# Exploring a nanobody's interface with Enterocin A immunity protein

The target is Enterocin A immunity protein from Clostridium: MESKKTLETIEMDLSSIEKRVNEIITLSLKAIKEDPSLEKEILNAFMTTSSRISNYFFRETENTNTEHVGKAIVKYAMFKKF

The starting nanobody, numbered sequentially rather than by an antibody scheme: EVQLVESGGGVVQPGGSLRLSCAASGFTISGYGLYWYRQAAGIERELIASIFGPSIAVYVDSVKGRFTISRDNSENTMYLQMNSLRAEDTGLYYCAAGPGIFFSSEEFFYWGQGTLVTVSS

Folding the sequences together gives this model.
């Protein structure tokens, strides 16, 4: 019953985050074009942020006893078994 | 300078065991996805084991139940315990580290140089 509303909230929030990330990407590429010396630091910021989000995800699957979700995404993303 | 250095490879009989180590320097492994790949002669390098977070480990079917990936963040080191080794496990074993599952293309990984494992028949 409420799970469909929860899914819709998640999808809306992810869409909002995607829009913000796209704005950051645009700003980042413009900054790199104007000052190429920033490239390494900007790319590192994206990589470290991705790493922190990934780590939080896997820790939370353990904390909530949903480890199978963590294993599933690894299996699909890294082992390409579909 | 970022570096991954594998050790522990060698020659072993079928049914034997080896423990591979991969020591990291220049970065901290705790925030990274960690991987073991192997490459047999004439075959492309294949992912055989991965670990994310403290204990989320996933394996290719051919090693599941025989190999165990682990990490020791305090030693900045990952491991591969290989039991019940078979001739087909012979190959060059590489460790790798990447920024996590949401950015998991191999071109963004740090790579070791590899350690040779030979299972003599």
């Amino acid at each position: 019953m409420e799970s469909k509303k929860t899914l819709e909230t998640i999808e809306m929030d992810l869409s909002s985050i995607e829009k913000r990330v796209n704005e950051i990407i645009t700003l980042s590429l413009k900054a790199i074009k104007e000052d190429p010396s920033l490239e390494k630091e900007i790319l590192n910021a994206f990589m470290t942020t991705s790493s922190r989000i990934s780590n939080y995800f896997f820790r939370e699957t353990e904390n909530t006893n949903t480890e199978h979700v963590g294993k599933a995404i690894v299996k699909y993303a890294m082992f390409k078994k579909f | 300078e970022v570096q991954l250095v594998e050790s522990g490879g060698g020659v072993v009989q079928p049914g034997g065991s080896l423990r591979l180590s991969c020591a990291a320097s220049g970065f901290t492994i705790s925030g990274y996805g960690l991987y073991w790949y192997r490459q047999a002669a004439g075959i492309e390098r294949e992912l055989i084991a991965s670990i994310f977070g403290p204990s989320i480990a996933v394996y290719v079917d051919s090693v599941k139940g025989r190999f165990t990936i682990s990490r020791d963040n305090s030693e900045n080191t990952m491991y591969l315990q290989m039991n019940s080794l078979r001739a087909e496990d012979t190959g060059l074993y590489y460790c790798a580290a990447g920024p996590g599952i949401f950015f998991s293309s191999e071109e963004f990984f740090y790579w070791g140089q590899g350690t040779l494992v030979t299972v003599s028949s």

All the structures and effects described here come from computation, and none has been checked by experiment.

## F52W, P99K and G100S

What happens when CDR2 takes a larger ring, F52W, and CDR3 takes two polar side chains, P99K and G100S?

Prediction: The swaps stabilize the complex, and this variant becomes the baseline. W52 rests against target F58 and V74, as F52 did. K99 keeps a backbone hydrogen bond to target S51 and adds packing against target M47. Where G100 only grazed the surface, S100 hydrogen-bonds to both the backbone and side chain of target S50. That small hydroxyl plausibly anchors the loop, though no single swap can take the credit.

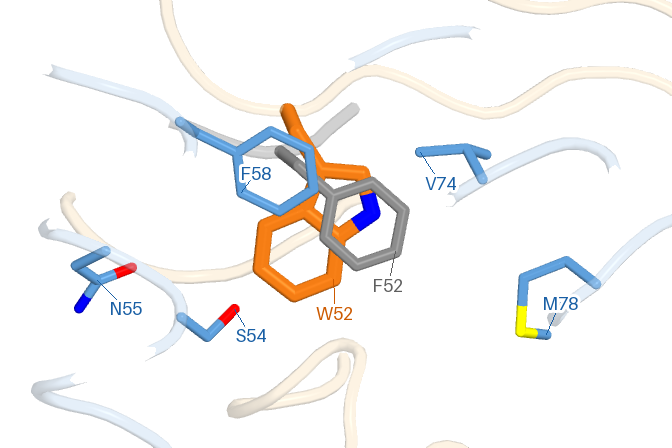
F52W near target F58, V74 and M78, with the old side chain gray, the new one orange and target residues blue. The close-ups each come from a single predicted structure, whose polar contacts are dashed; the text goes by what most predictions agree on, which may be fewer bonds.

## I56L, K99P and I101F

How does the baseline respond to I56L in CDR2, combined with K99P and I101F in CDR3?

Prediction: The complex is strongly destabilized, so the baseline stays. I56 lay against target F58, E62, E67, G70 and K71, while I101 met a hydrophobic patch formed by target F58, I73, V74, A77 and M78. The variant cannot be placed reliably, leaving its contacts unknown. Both isoleucine replacements are hydrophobic, so shape may matter, although the returning proline could also contribute.

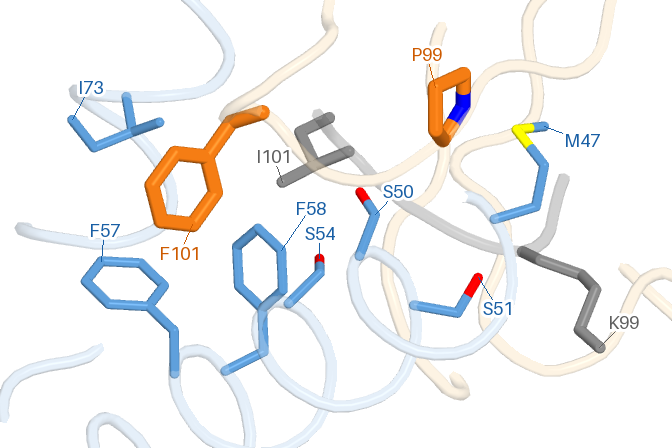
I101F and K99P, with target M47, S51, S54, F58 and I73.

## Y35N and P54K

What follows from removing two rings, with Y35N in CDR1 and P54K in CDR2?

Prediction: This pair stabilizes the complex and is carried forward into the baseline. N35 gives up most of the tyrosine's contact with target M78, while the backbone of K54 hydrogen-bonds to target E62, where proline only packed. Binder S104 gains packing and a hydrogen bond with target A77, and binder K64 no longer sits near the like-charged target K75. These gains may outweigh the contacts lost by binder G31 and V60.

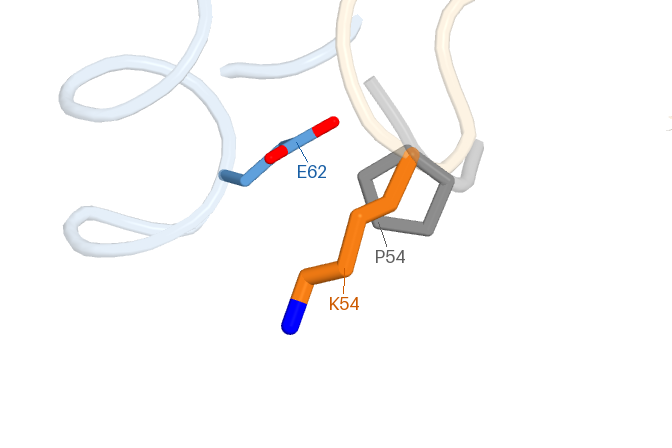
P54K beside target E62.

## S100L and S104Y

What if two CDR3 serines grow larger, through S100L and S104Y?

Prediction: Strong destabilization follows, and neither swap is kept. L100 loses the hydrogen bonds to target S50 and lies against target F58 and A77 instead. Y104 loses the bond to the backbone of target A77 and finds no lasting contact. Binder K99 and I101 also lose backbone hydrogen bonds, suggesting that the added bulk unseats the loop.

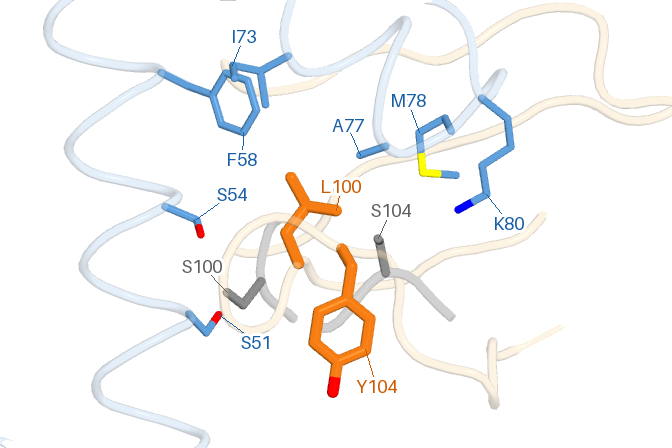
S100L and S104Y, with target S54, F58, A77 and M78.

## W52K and I56R

How does CDR2 fare with two more positive charges, W52K and I56R?

Prediction: They greatly destabilize the complex, and the baseline stands. W52 and I56 both covered target F58, with W52 also reaching target V74. No dependable arrangement emerges for the variant, so it is only an inference that charged groups are poor substitutes for this nonpolar cover.

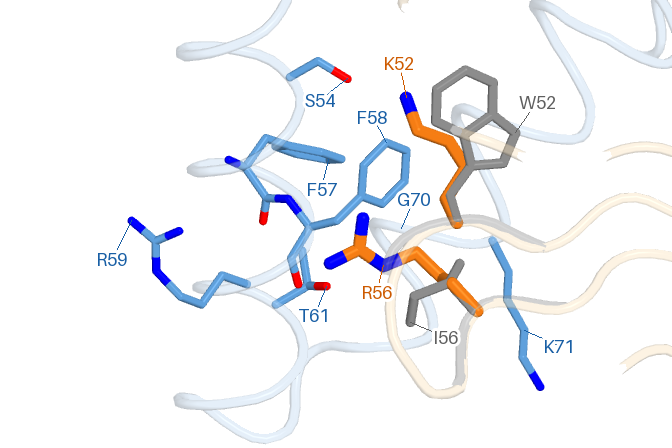
I56R and W52K laid onto the earlier design's pose, near target F58, T61, G70 and K71.

## K99E, F103W and S104T

Does a charge reversal in CDR3, K99E, make a difference alongside F103W and S104T?

Prediction: Stability is essentially unchanged, and the baseline is retained. Like lysine, E99 lies against target M47 and S51 and bonds to the latter through its backbone, so positive charge seems unnecessary here. W103 still meets target M47 and adds a hydrogen bond to target S50. T104 preserves the hydroxyl and the bond to the backbone of target A77.

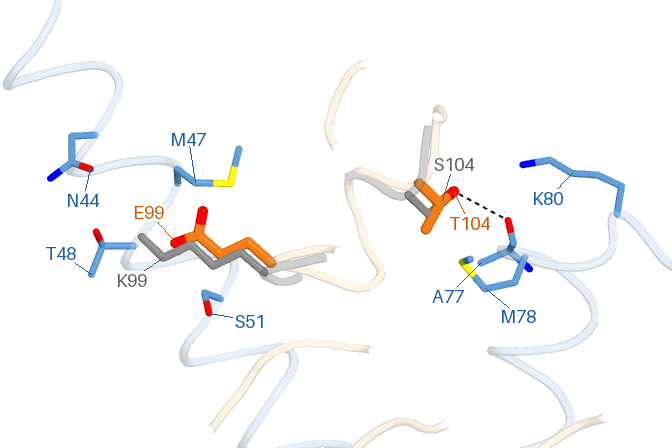
K99E and S104T, with target M47, S51, A77 and M78.

## G53K, I56E and S100Y

What comes of placing opposite charges in CDR2, G53K and I56E, together with S100Y in CDR3?

Prediction: The combination severely destabilizes the complex and is dropped. G53 made little contact, but I56 packed broadly and S100 bonded to target S50. Disturbing those two is a plausible cause, though the variant's position is too uncertain to reveal any new contacts.

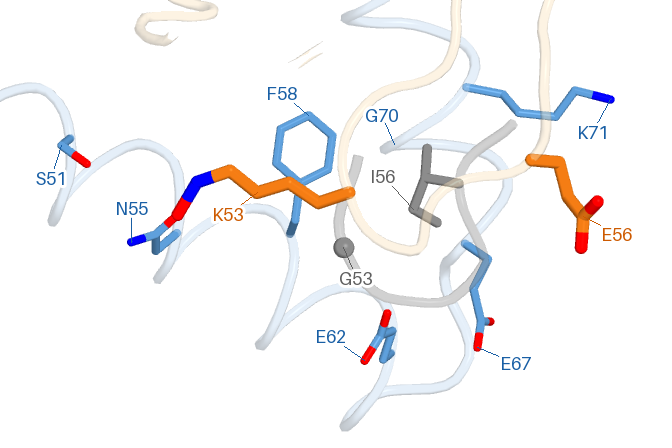
I56E and G53K, with target F58, E62, E67 and K71.

## S50I and K99S

Suppose the binder loses a serine in CDR2, S50I, and gains one in CDR3, K99S. What changes?

Prediction: The complex is much less stable, so the baseline holds. Binder S50 touched target F79, whereas I50 has no consistent partner. S99 keeps the backbone bond to target S51 but lacks the lysine's packing. The whole nanobody shifts, gaining CDR1 contacts while binder L47 leaves target F79 and binder I56 leaves target E67 and G70. Either swap could drive that movement.

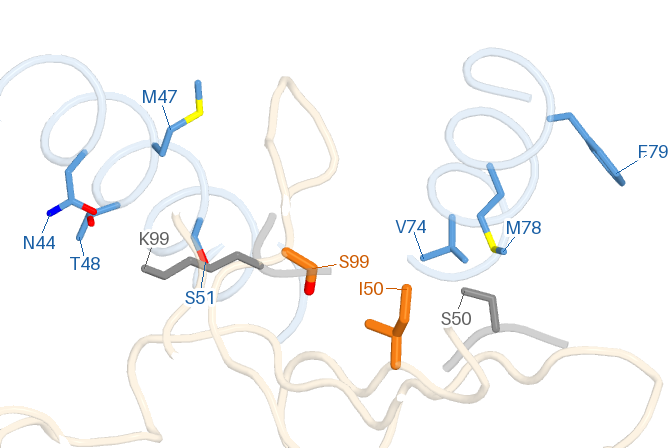
K99S and S50I, with target M47, S51, M78 and F79.

## G31T and F102Y

What do two extra hydroxyls bring, from G31T in CDR1 and F102Y in CDR3?

Prediction: They leave stability about where it was and are not adopted. T31 makes a backbone hydrogen bond to target N55, which glycine only brushed. Y102 sits against target I53 and S54 as phenylalanine did, suggesting that either ring serves. Binder K99 and S104 each lose some packing.

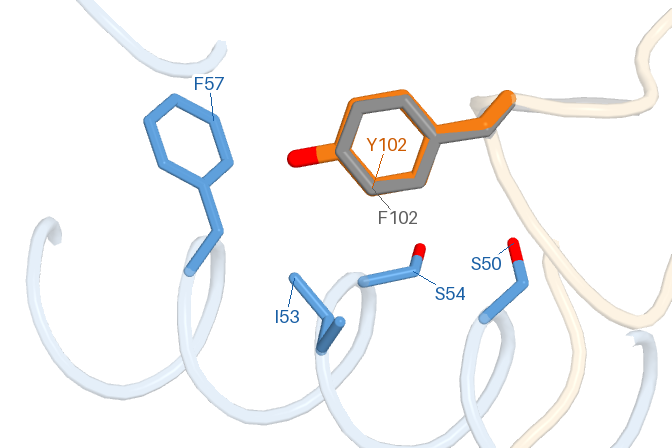
F102Y among target S50, I53, S54 and F57.

## K54T, A57G and I101P

Where do K54T and A57G in CDR2 lead when joined by I101P in CDR3?

Prediction: Together they sharply destabilize the complex, and the baseline remains. T54 adds a hydrogen bond to target E62, and position 57 stays marginal. P101, however, loses contact with target I73, V74 and A77, along with the backbone bond to target S54. Proline has no amide hydrogen and restricts the backbone, which may also explain why its neighbors S100 and F102 lose contacts.

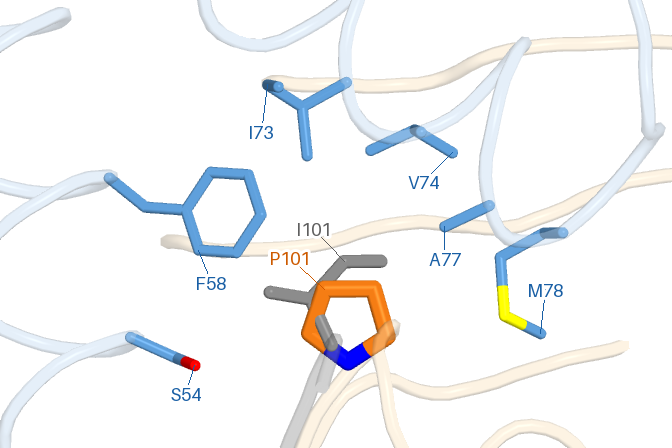
I101P facing target S54, F58, I73, V74, A77 and M78.

## G31K and Y59F

How much do G31K in CDR1 and Y59F in CDR2 matter?

Prediction: The complex is neither clearly stabilized nor destabilized, so the baseline carries on. K31 gains a bond to target N55 through its backbone, as T31 did. Binder residue 59 only skims target F79 with or without its hydroxyl. Both side chains appear peripheral.

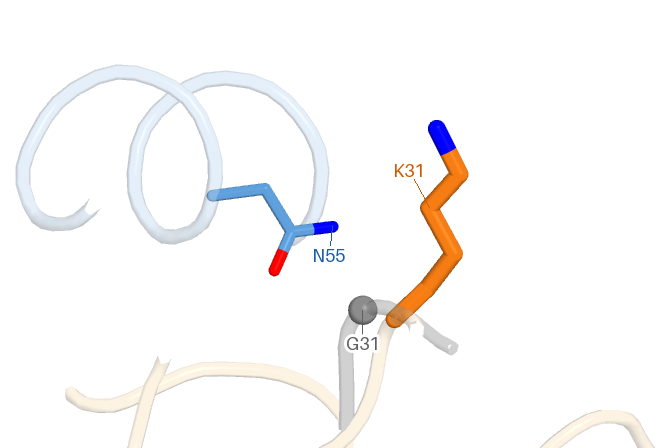
G31K beside target N55.

## G53A, S100T and F103M

What is the effect of G53A in CDR2, with S100T and F103M in CDR3?

Prediction: Stability hardly moves, and the swaps are left behind. A53 packs against target F58, which glycine scarcely reached. T100 retains both hydrogen bonds to target S50, consistent with a small hydroxyl being the useful feature. M103 gives up contact with target S50 but stays on target M47, so a ring seems optional there.

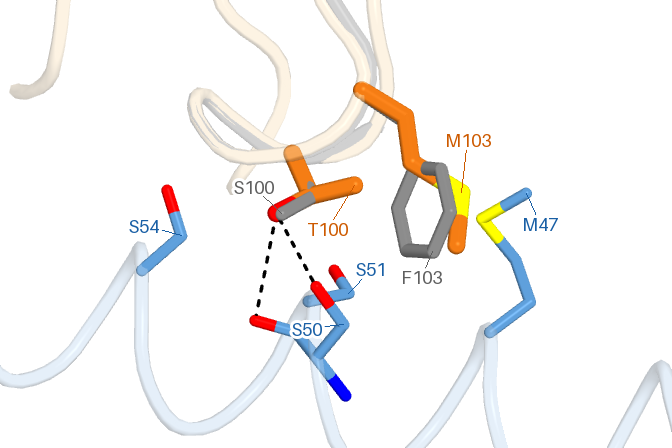
S100T and F103M, with target M47, S50, S51 and S54.

## F102N, F103Y and F109L

What if three CDR3 phenylalanines change at once, as F102N, F103Y and F109L?

Prediction: This variant destabilizes the complex and is set aside. N102 trades packing against target I53 and S54 for a hydrogen bond to target S50, and L109 loses hold of target M78. Y103 keeps the old contacts, so the lost packing at binder positions 102 and 109 is the likelier cost.

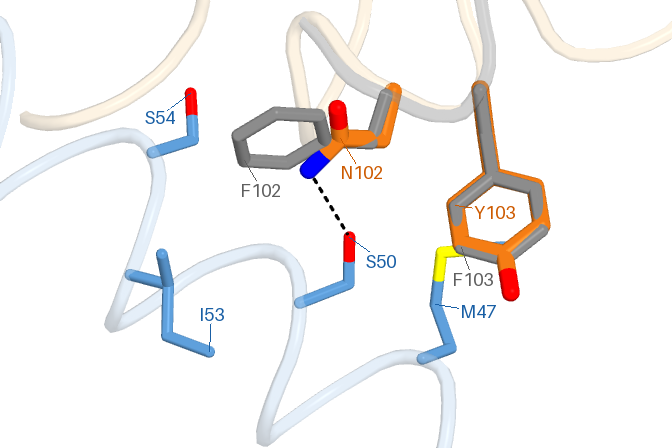
F103Y and F102N, with target M47, S50, I53 and S54.

## S55T, K99P and S100G

What results when S55T in CDR2 accompanies two returns to the starting CDR3, K99P and S100G?

Prediction: The result is a large destabilization, with no change of baseline. T55 adds a hydrogen bond to target E62, and P99 still touches target M47 and bonds to target S51. G100, though, loses both bonds to target S50, and binder F102 slips off target S54. This supports an anchoring role for S100 without separating it from the proline's effect.

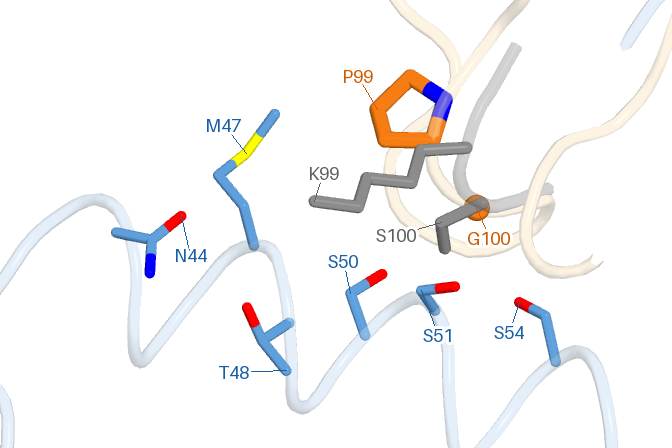
K99P and S100G, with target M47, S50, S51 and S54.

## W52F and F109H

How do two smaller rings compare, W52F in CDR2 and F109H in CDR3?

Prediction: They destabilize the complex and are not retained. F52 still meets target F58 and V74 and even adds target M78, so its own contacts do not explain the result. The more polar H109 nearly loses target M78, and binder S100 loses its bond to the backbone of target S50. Either loss could contribute.

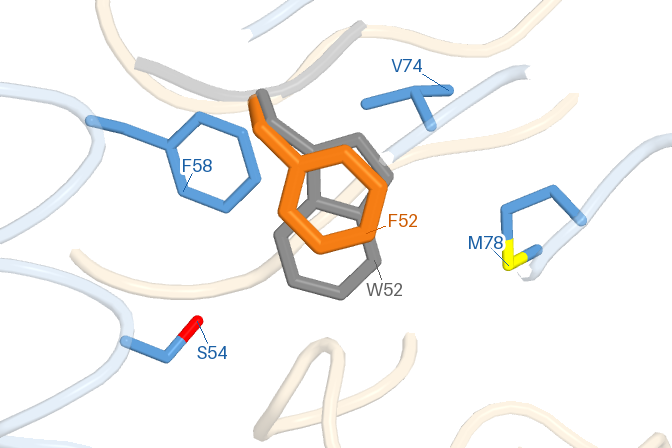
W52F near target S54, F58, V74 and M78.

## I101L and F102V

What happens when CDR3 exchanges hydrophobic residues for other hydrophobic residues, I101L and F102V?

Prediction: The complex loses stability, and the baseline stays. L101 keeps most of the isoleucine's contacts but misses target V74. The smaller V102 leaves target I53 and S54 for target S50. Binder S100 and S104 both lose their bonds to the target backbone, suggesting that side-chain shape here helps position the surrounding loop.

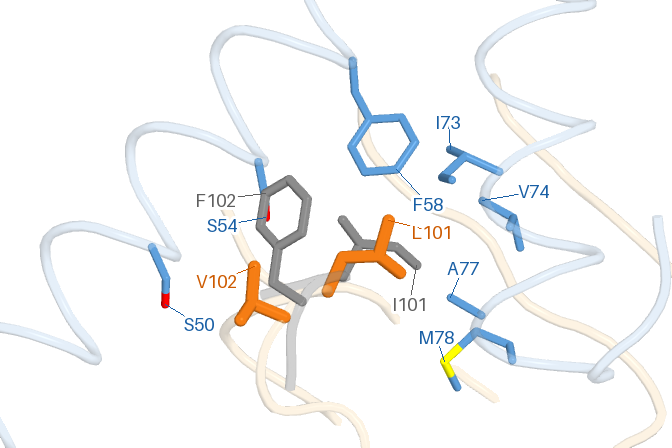
I101L and F102V, with target S50, S54, F58, V74 and A77.

## G31E and G53R

What if two glycines become charged, through G31E in CDR1 and G53R in CDR2?

Prediction: The net effect on stability is negligible, so neither is carried forward. Both glycines made little contact. E31 now hydrogen-bonds to target N55, and R53 packs against target F58 and forms a salt bridge with target E62. But R53 also approaches the positive target R59, and binder S104 loses target A77, so gains and costs may cancel.

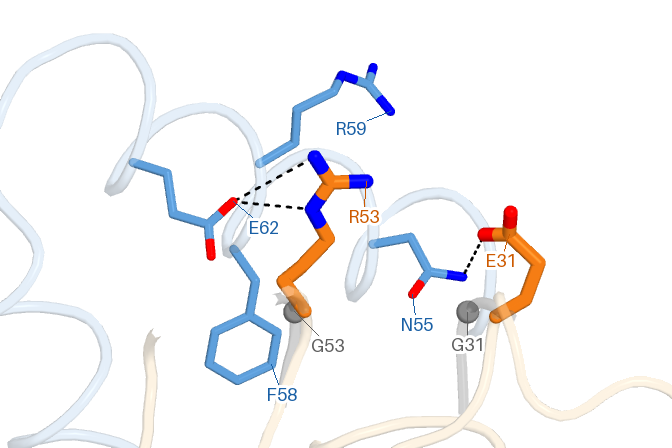
G53R and G31E, with target N55, F58, R59 and E62.

## K99Y and S100Y

How does CDR3 behave with adjacent tyrosines, K99Y and S100Y?

Prediction: The pair heavily destabilizes the complex, leaving the baseline in place. Y99 touches target S51 but loses the backbone bond to it. Y100 lies across target M47, S50 and S51 without the serine's hydrogen bonds. Binder F102 and F103 lose packing, as though the new rings crowd them away.

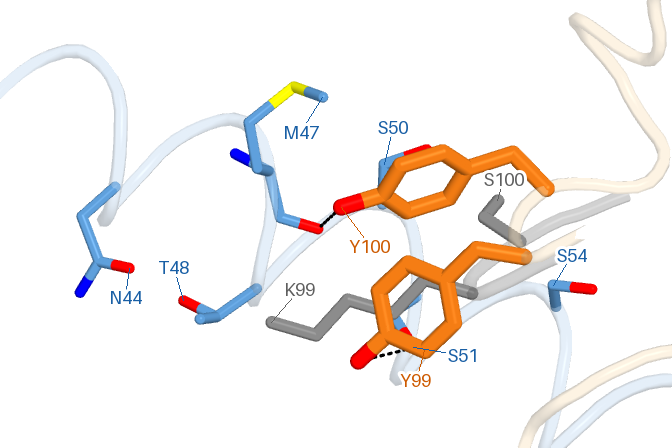
S100Y and K99Y, with target M47, S50, S51 and S54.

## K99N and I101T

What do two compact polar residues, K99N and I101T, do in CDR3?

Prediction: They destabilize the complex by a wide margin and are not kept. N99 holds on to target S51 but not target M47. T101 hydrogen-bonds to target S54 yet loses target I73, V74 and M78, and binder S100 loses its bond to the target backbone. Threonine is probably too small and polar for this patch, although N99 may share the blame.

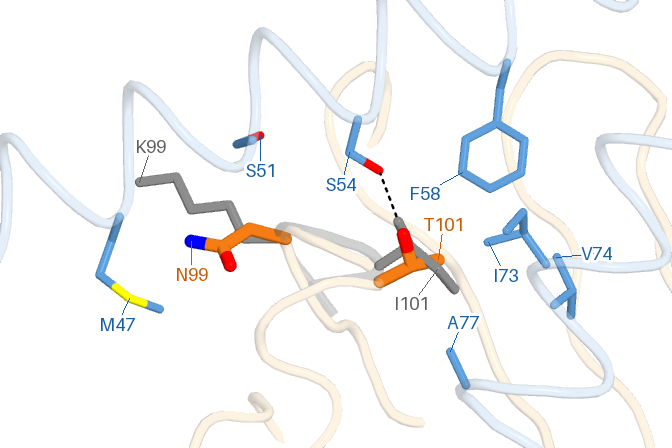
I101T and K99N, with target M47, S51, S54, F58 and I73.

## The resulting design

The best design carries Y35N, F52W, P54K, P99K and G100S. Together they are predicted to stabilize the complex greatly relative to the start, with moderate confidence in the modelled interface.

Its sequence: EVQLVESGGGVVQPGGSLRLSCAASGFTISGYGLNWYRQAAGIERELIASIWGKSIAVYVDSVKGRFTISRDNSENTMYLQMNSLRAEDTGLYYCAAGKSIFFSSEEFFYWGQGTLVTVSS

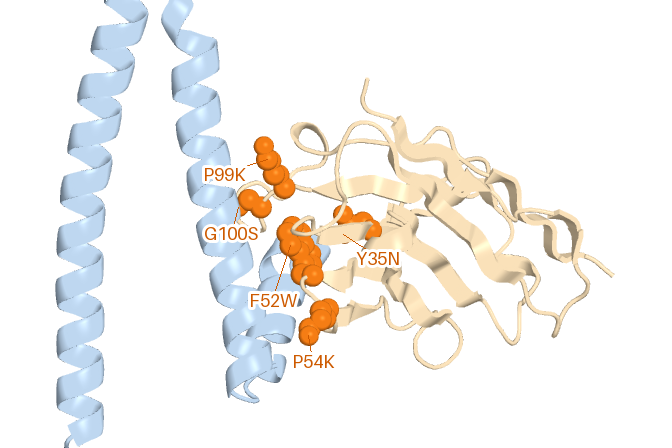
The whole final complex, with the target pale blue, the binder pale orange and side chains that differ from the start as orange spheres.

## What does this target want from a binder?

Every variant combines swaps, so preferences at single positions remain inferences. In CDR3, the predictions favor isoleucine at 101, against target F58, I73, V74, A77 and M78. They favor serine or threonine at 100 and 104, bonding to target S50 and A77 respectively. Aromatic rings suit 102, against target I53 and S54, and phenylalanine suits 109, against target M78. Position 99 accepts lysine or glutamate, and 103 accepts several large nonpolar side chains, all reaching target M47.

In CDR2, the predictions favor W52 and I56 over target F58, with the backbones of binder residues 54 and 55 bonding to target E62. Binder L47, S50 and V58 cover target F79, and binder D61 forms a salt bridge with target K81.

The predictions argue against glycine or bulky residues at binder position 100, against replacing I56 or I101 even with leucine, and against shrinking the side chains at 102 and 109. Extra contacts from positions 31 and 53 bring no clear predicted gain, so preserving the hydrophobic fit and its neighboring hydrogen bonds comes first.